User: A proline on a loop, beside a stretch of beta strand, marks the binding site on this target, a DUF600 domain-containing protein from Gammaproteobacteria.

The target is: MNIKDETLIEIAGLFLRCKKVEENPWTEFVFVFEFGEGHISNSGFLYNGEKVRPATASIEDEQLLLDNTLEQLREDIYEQCGDKFNQLLFQMENETKRFKIDFEFDDPKRWAITPSNMFEMREKLRPKFD

The starting minibinder, 79 residues long, is: NKEYEEASKKLGIEGDILSLSPEERKEYIKVLIKAVRLLAKGKSLELLDEKDKKVVDKYFGGEEAFEMAFEANSYTPKN

A model of the two together, with the target as the first chain:
Amino acid sequence: MNIKDETLIEIAGLFLRCKKVEENPWTEFVFVFEFGEGHISNSGFLYNGEKVRPATASIEDEQLLLDNTLEQLREDIYEQCGDKFNQLLFQMENETKRFKIDFEFDDPKRWAITPSNMFEMREKLRPKFD
Amino acid sequence: NKEYEEASKKLGIEGDILSLSPEERKEYIKVLIKAVRLLAKGKSLELLDEKDKKVVDKYFGGEEAFEMAFEANSYTPKN
Repeated sequence: MNIKDETLIEIAGLFLRCKKVEENPWTEFVFVFEFGEGHISNSGFLYNGEKVRPATASIEDEQLLLDNTLEQLREDIYEQCGDKFNQLLFQMENETKRFKIDFEFDDPKRWAITPSNMFEMREKLRPKFD
Repeated sequence: NKEYEEASKKLGIEGDILSLSPEERKEYIKVLIKAVRLLAKGKSLELLDEKDKKVVDKYFGGEEAFEMAFEANSYTPKN
């Protein structure tokens, strides 16, 4: 599986343009995208030290741009590998602007944020860069 | 049950409620939809009656967790 560096940088740029990311202070953030039948969903958190804000990934006035870009990536990976990921995890830290993108191909709910797991996932998904 | 499916997807829930009794499933579905409707109108789950709050506690992690998960999730139907 090969993804061009410029594609990864483009995706990181789109996440930085999300309304919640632009309007709120953060030291790290995480977004999870889920690709299901008849829908796409996202979930996430902005971290500001010990303070945590729930957040969703949407670019003001271009509400489908991020969704469409990630769906195109999903199709491109399918063309290369014969598999489609069910979830995408995007994590970034502000200090260095380092980011990480992870793909889940098997468990469609690996990174799901639900009412019953909310506090656990808030900590589990907290970005950590070494 | 389209409204139930949308509410479940809005909250990231993939639960098999067929293991619940018919009465439990009815209560689960009713309270999930009611809670999502309140939050979608910008209201608080404090407005739920005591019985419904206990259902939220039992199945959905409590009111605070439910409200935060609602705010953390976005659901977009494909068109």

How do they meet?

Expert: That proline, the target's P115, is surrounded by binder residues L11, I13, F66 and A69. The binder's fifth helix covers target P54, M118 and F119, while its tail pairs, backbone to backbone, with target G38 through G44. All structures and outcomes here are computed, and no experiment backs them.

User: What does the first trial, E14D in the binder, do?

Expert: It comes out ahead in the prediction and is kept. This loop residue rests against target K109 before and after. Aspartate offers the same negative charge on a shorter side chain, but the contacts don't explain the gain.

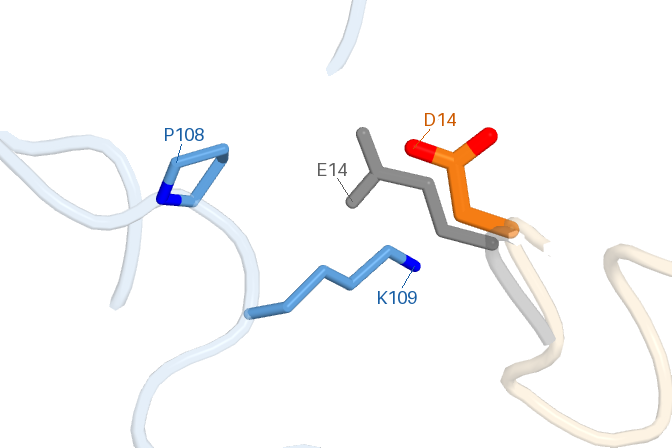
E14D beside target P108 and K109, with the old side chain gray, the new one orange and target residues blue. Throughout, dashed lines are the polar contacts of just the one model drawn; some don't hold up in repeat predictions, and the text doesn't count them.

User: What about F60I with Y75N?

Expert: That is a large predicted loss against the best design so far, so both are dropped. Binder F60 only grazes target P115 and S116, while Y75, on the binder's strand, lies against target H39 and S41. The variant has no reliable placement. Losing tyrosine's broad ring may matter, though this trial cannot separate the swaps.

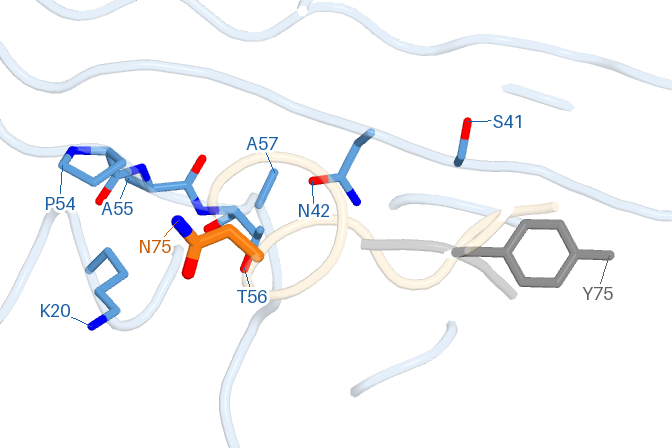
Y75N overlaid on the earlier pose, near target S41, N42 and T56.

User: And Y75S alone?

Expert: Predicted binding is far weaker, and tyrosine stays. Serine keeps a hydroxyl but lacks the ring that covers target H39 and S41, and no convincing complex forms. The ring's packing probably steadies the paired strands.

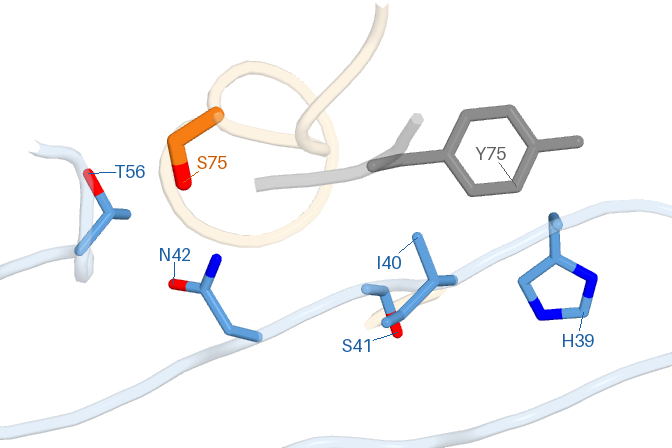
Y75S overlaid on the earlier pose, near target H39 and S41.

User: How do I13L, G61K and A72L fare together?

Expert: They fall far behind in the prediction and are discarded. Binder I13 touches target P115, G61 skirts the same loop, and A72 sits against target P54 while hydrogen-bonding to the backbone of G44. Leucine may crowd the alanine's spot, but the new pose is uncertain and any of the swaps could be responsible.

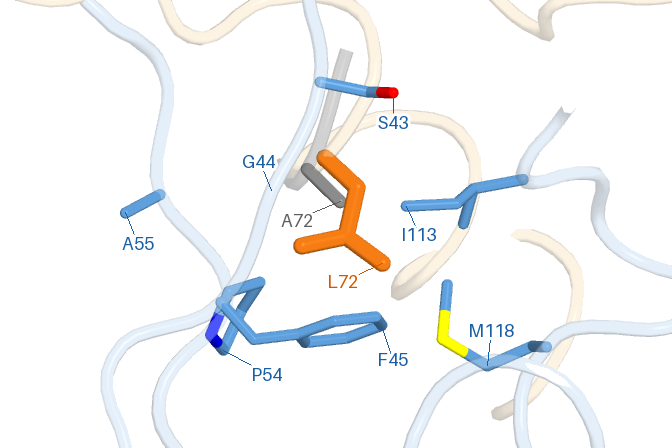
A72L overlaid on the earlier pose, among target G44, F45, P54 and M118.

User: What happens with G12N and K78L?

Expert: The pair brings a predicted gain and carries forward. Where glycine hardly reaches the target, the binder's N12 hydrogen-bonds to target E34 and the backbone of I113. In the tail, L78 keeps lysine's backbone bond to target G38 and adds packing on G38, H39 and I40. Elsewhere, binder Y59 gains a backbone bond to target S116 and binder A65 meets target M118, while binder K9 leaves target H39. Either the polar anchor or the nonpolar packing could account for the gain.

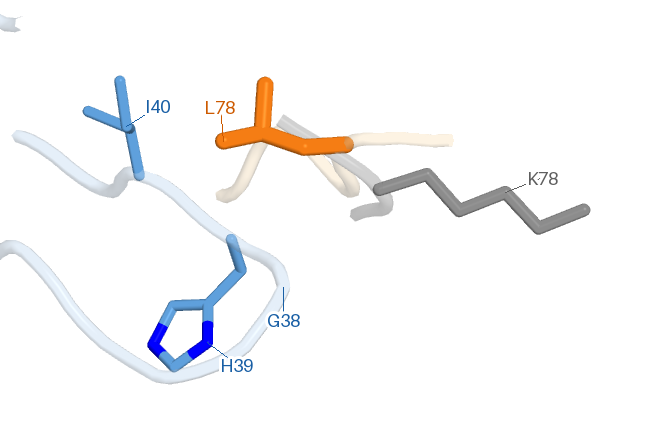
K78L beside target G38, H39 and I40.

User: And S74L with T76M?

Expert: Predicted binding is much weaker, with no dependable pose, so neither stays. These binder strand residues make backbone bonds to target N42 and I40 respectively, and S74 also touches target T56. Larger side chains may disturb that pairing.

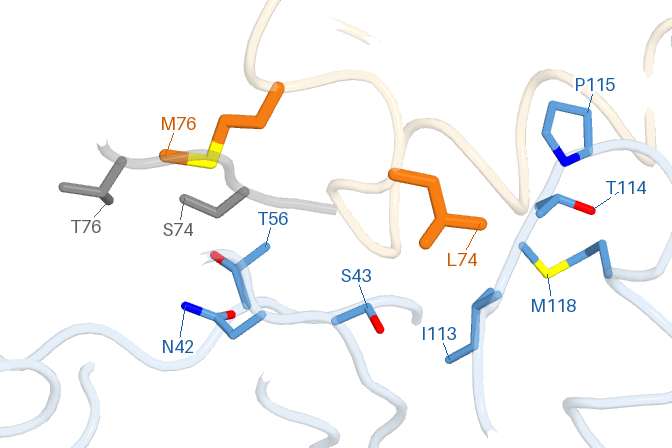
S74L and T76M overlaid on the earlier pose, with target N42, T56 and I113.

User: What do A65H and N73K do?

Expert: They cause a large predicted loss and are set aside. The binder's helical A65 nestles against target M118 and F119, and its N73 hydrogen-bonds to the backbone of target I113. Histidine may be too bulky, or lysine too long for that bond, but the variant's contacts are uncertain.

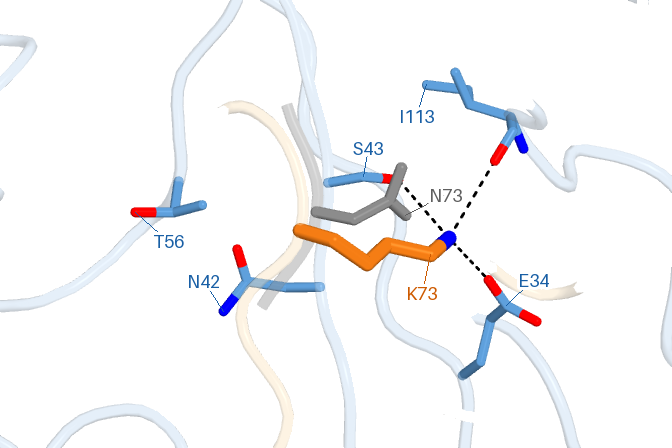
N73K near target E34, N42 and I113.

User: How about D14E, S19G and E63L?

Expert: Predicted binding is stronger, and all three join the best design so far, undoing the first swap. The restored E14 no longer holds target K109, and binder positions 19 and 63, both helical, make no lasting target contact before or after. Binder I13 shifts from target P115 to T114, while binder N12 and A69 gain packing on target A112 and M118 respectively. The benefit may be an indirect settling of the interface, attributable to no single swap.

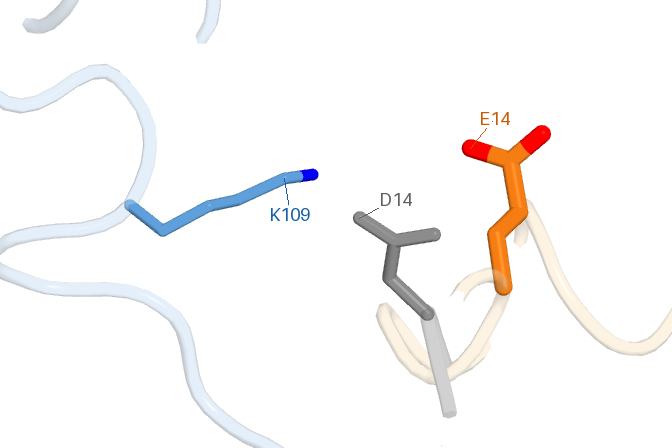
D14E beside target K109.

User: What does L18E do?

Expert: The prediction is about level, and leucine stays. Neither side chain at this spot in the binder's second helix steadily touches the target, which probably explains the indifference.

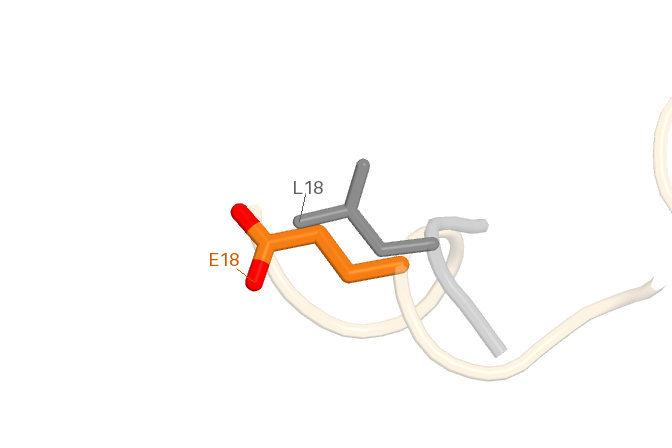
L18E, with no target residue close enough to draw.

User: And G61L, Y75T and L78Q?

Expert: This trial comes out far behind in the prediction and is dropped, with no clear docking arrangement. It adds bulk near target P115 and S116, removes the ring from target H39 and S41, and puts a polar side chain where leucine meets target G38 through I40. Given Y75S, losing the ring could be enough.

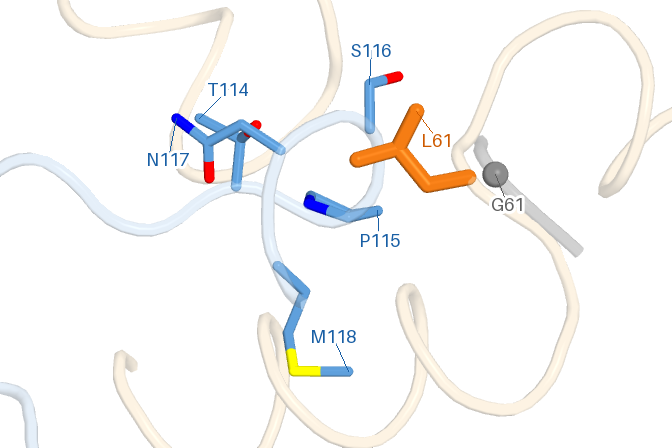
G61L overlaid on the earlier pose, near target P115 and S116.

User: What about D16E?

Expert: Predicted binding is essentially unchanged, so aspartate remains. It makes no stable contact from the binder's second helix, and the longer glutamate only brushes target T114 and S116, apparently too lightly to matter.

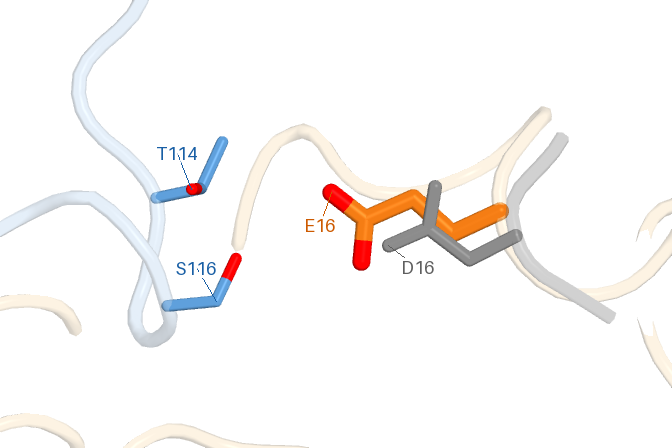
D16E near target T114 and S116.

User: How does N73E fare?

Expert: It is a large predicted loss, leaving no trustworthy pose, and asparagine stays. Its amide can donate a hydrogen bond to the backbone of target I113, which charged glutamate cannot. The earlier variant containing N73K also fits a need for a short, neutral donor.

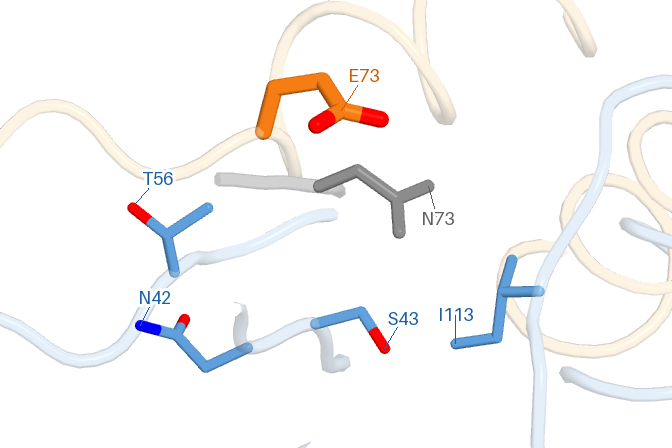
N73E overlaid on the earlier pose, near target N42, S43 and I113.

User: And S74L by itself?

Expert: Predicted binding is far weaker even without T76M, so serine remains. It fits against target T56 while its backbone pairs with target N42. The leucine variant cannot be placed reliably, which suggests there is little room here.

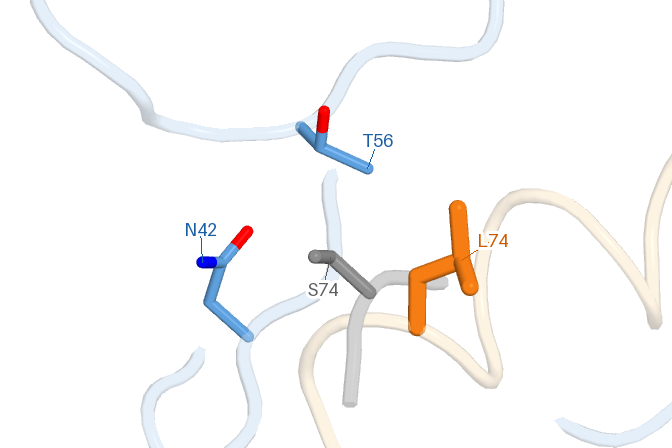
S74L overlaid on the earlier pose, beside target N42 and T56.

User: What happens with N12G and L78K?

Expert: Restoring these starting residues puts the design far behind in the prediction, so N12 and L78 stay. Glycine gives up asparagine's packing on target A112 and its hydrogen bonds, which now go to target K109 and the I113 backbone. Lysine retains target G38 and H39 but loses I40. A new salt bridge from binder E14 to target K109 evidently does not compensate. The two swaps again come together, so their shares are unknown.

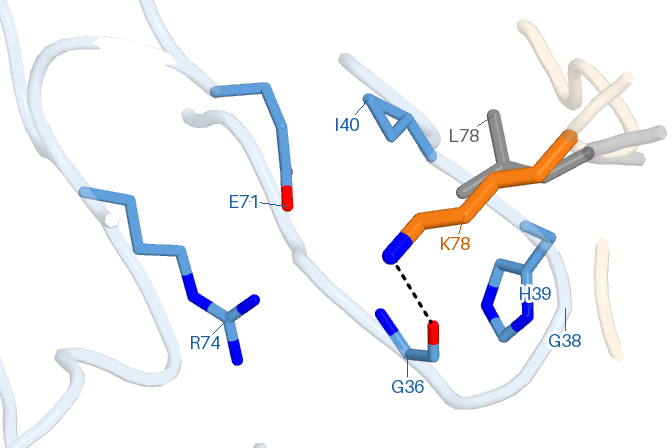
L78K near target G38, H39, I40 and R74.

User: How about E64Y with M68I?

Expert: The result is a predicted loss, and neither is kept. In the binder's fifth helix, Y64 adds target M118 to the existing F119 contact, and I68 touches target P54 and M118 as methionine does. However, binder A69 loses target M118. Stiffer side chains may fit this patch less comfortably.

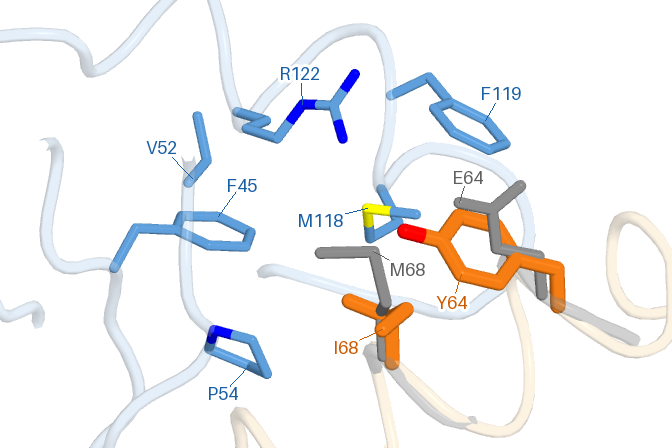
M68I and E64Y near target P54, M118 and F119.

User: And F60L?

Expert: It makes no real difference to the prediction, and phenylalanine stays. The ring skims target P115 and S116, while leucine skims only P115. This binder position seems not to need an aromatic, which points further toward Y75N in the earlier pair.

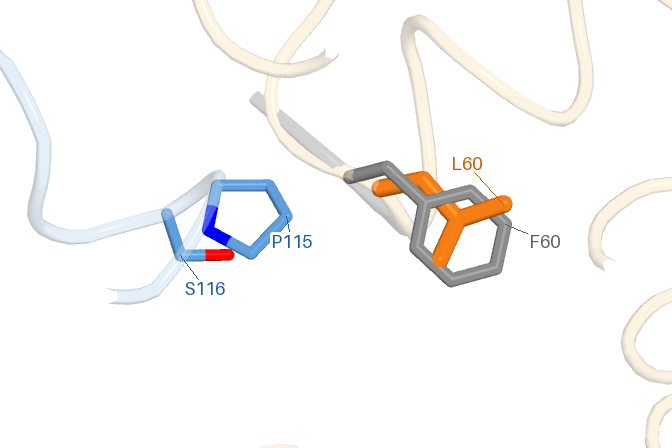
F60L beside target P115 and S116.

User: Which design is best overall, and what does this target want?

Expert: The best carries G12N, S19G, E63L and K78L, and its predicted binding is far stronger than the starting design's, with a confidently modelled interface.

Its sequence is: NKEYEEASKKLNIEGDILGLSPEERKEYIKVLIKAVRLLAKGKSLELLDEKDKKVVDKYFGGLEAFEMAFEANSYTPLN

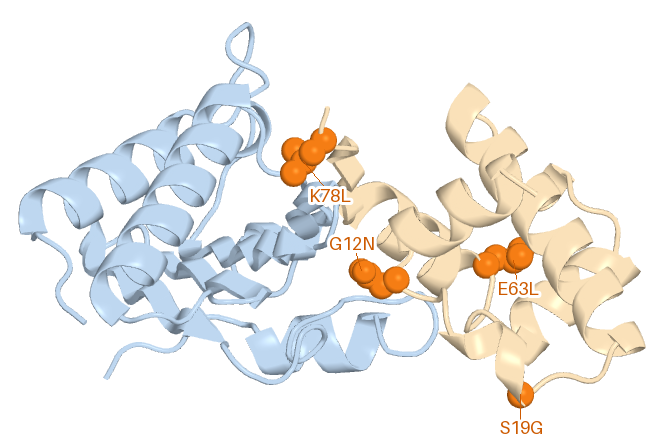
The final complex, with the target pale blue, the binder pale orange and side chains that differ from the start as orange spheres.

The predictions favor a binder whose residues 72, 74, 76 and 78 pair with the backbone of target G44, N42, I40 and G38. Along that stretch, single swaps support asparagine at 73 for target I113, a small side chain at 74 beside target T56, and an aromatic ring at 75 over target H39 and S41. Asparagine at 12 and leucine at 78 are favored as a pair.

Around target P54, P115, M118 and F119, the predictions favor close nonpolar packing from binder L11, A65, F66, M68, A69 and A72. They argue against charge at binder position 73, bulk at 74 and small polar replacements at 75. With less certainty, since those swaps come in groups, they also disfavor enlarging binder A65 or A72, or combining tyrosine at 64 with isoleucine at 68.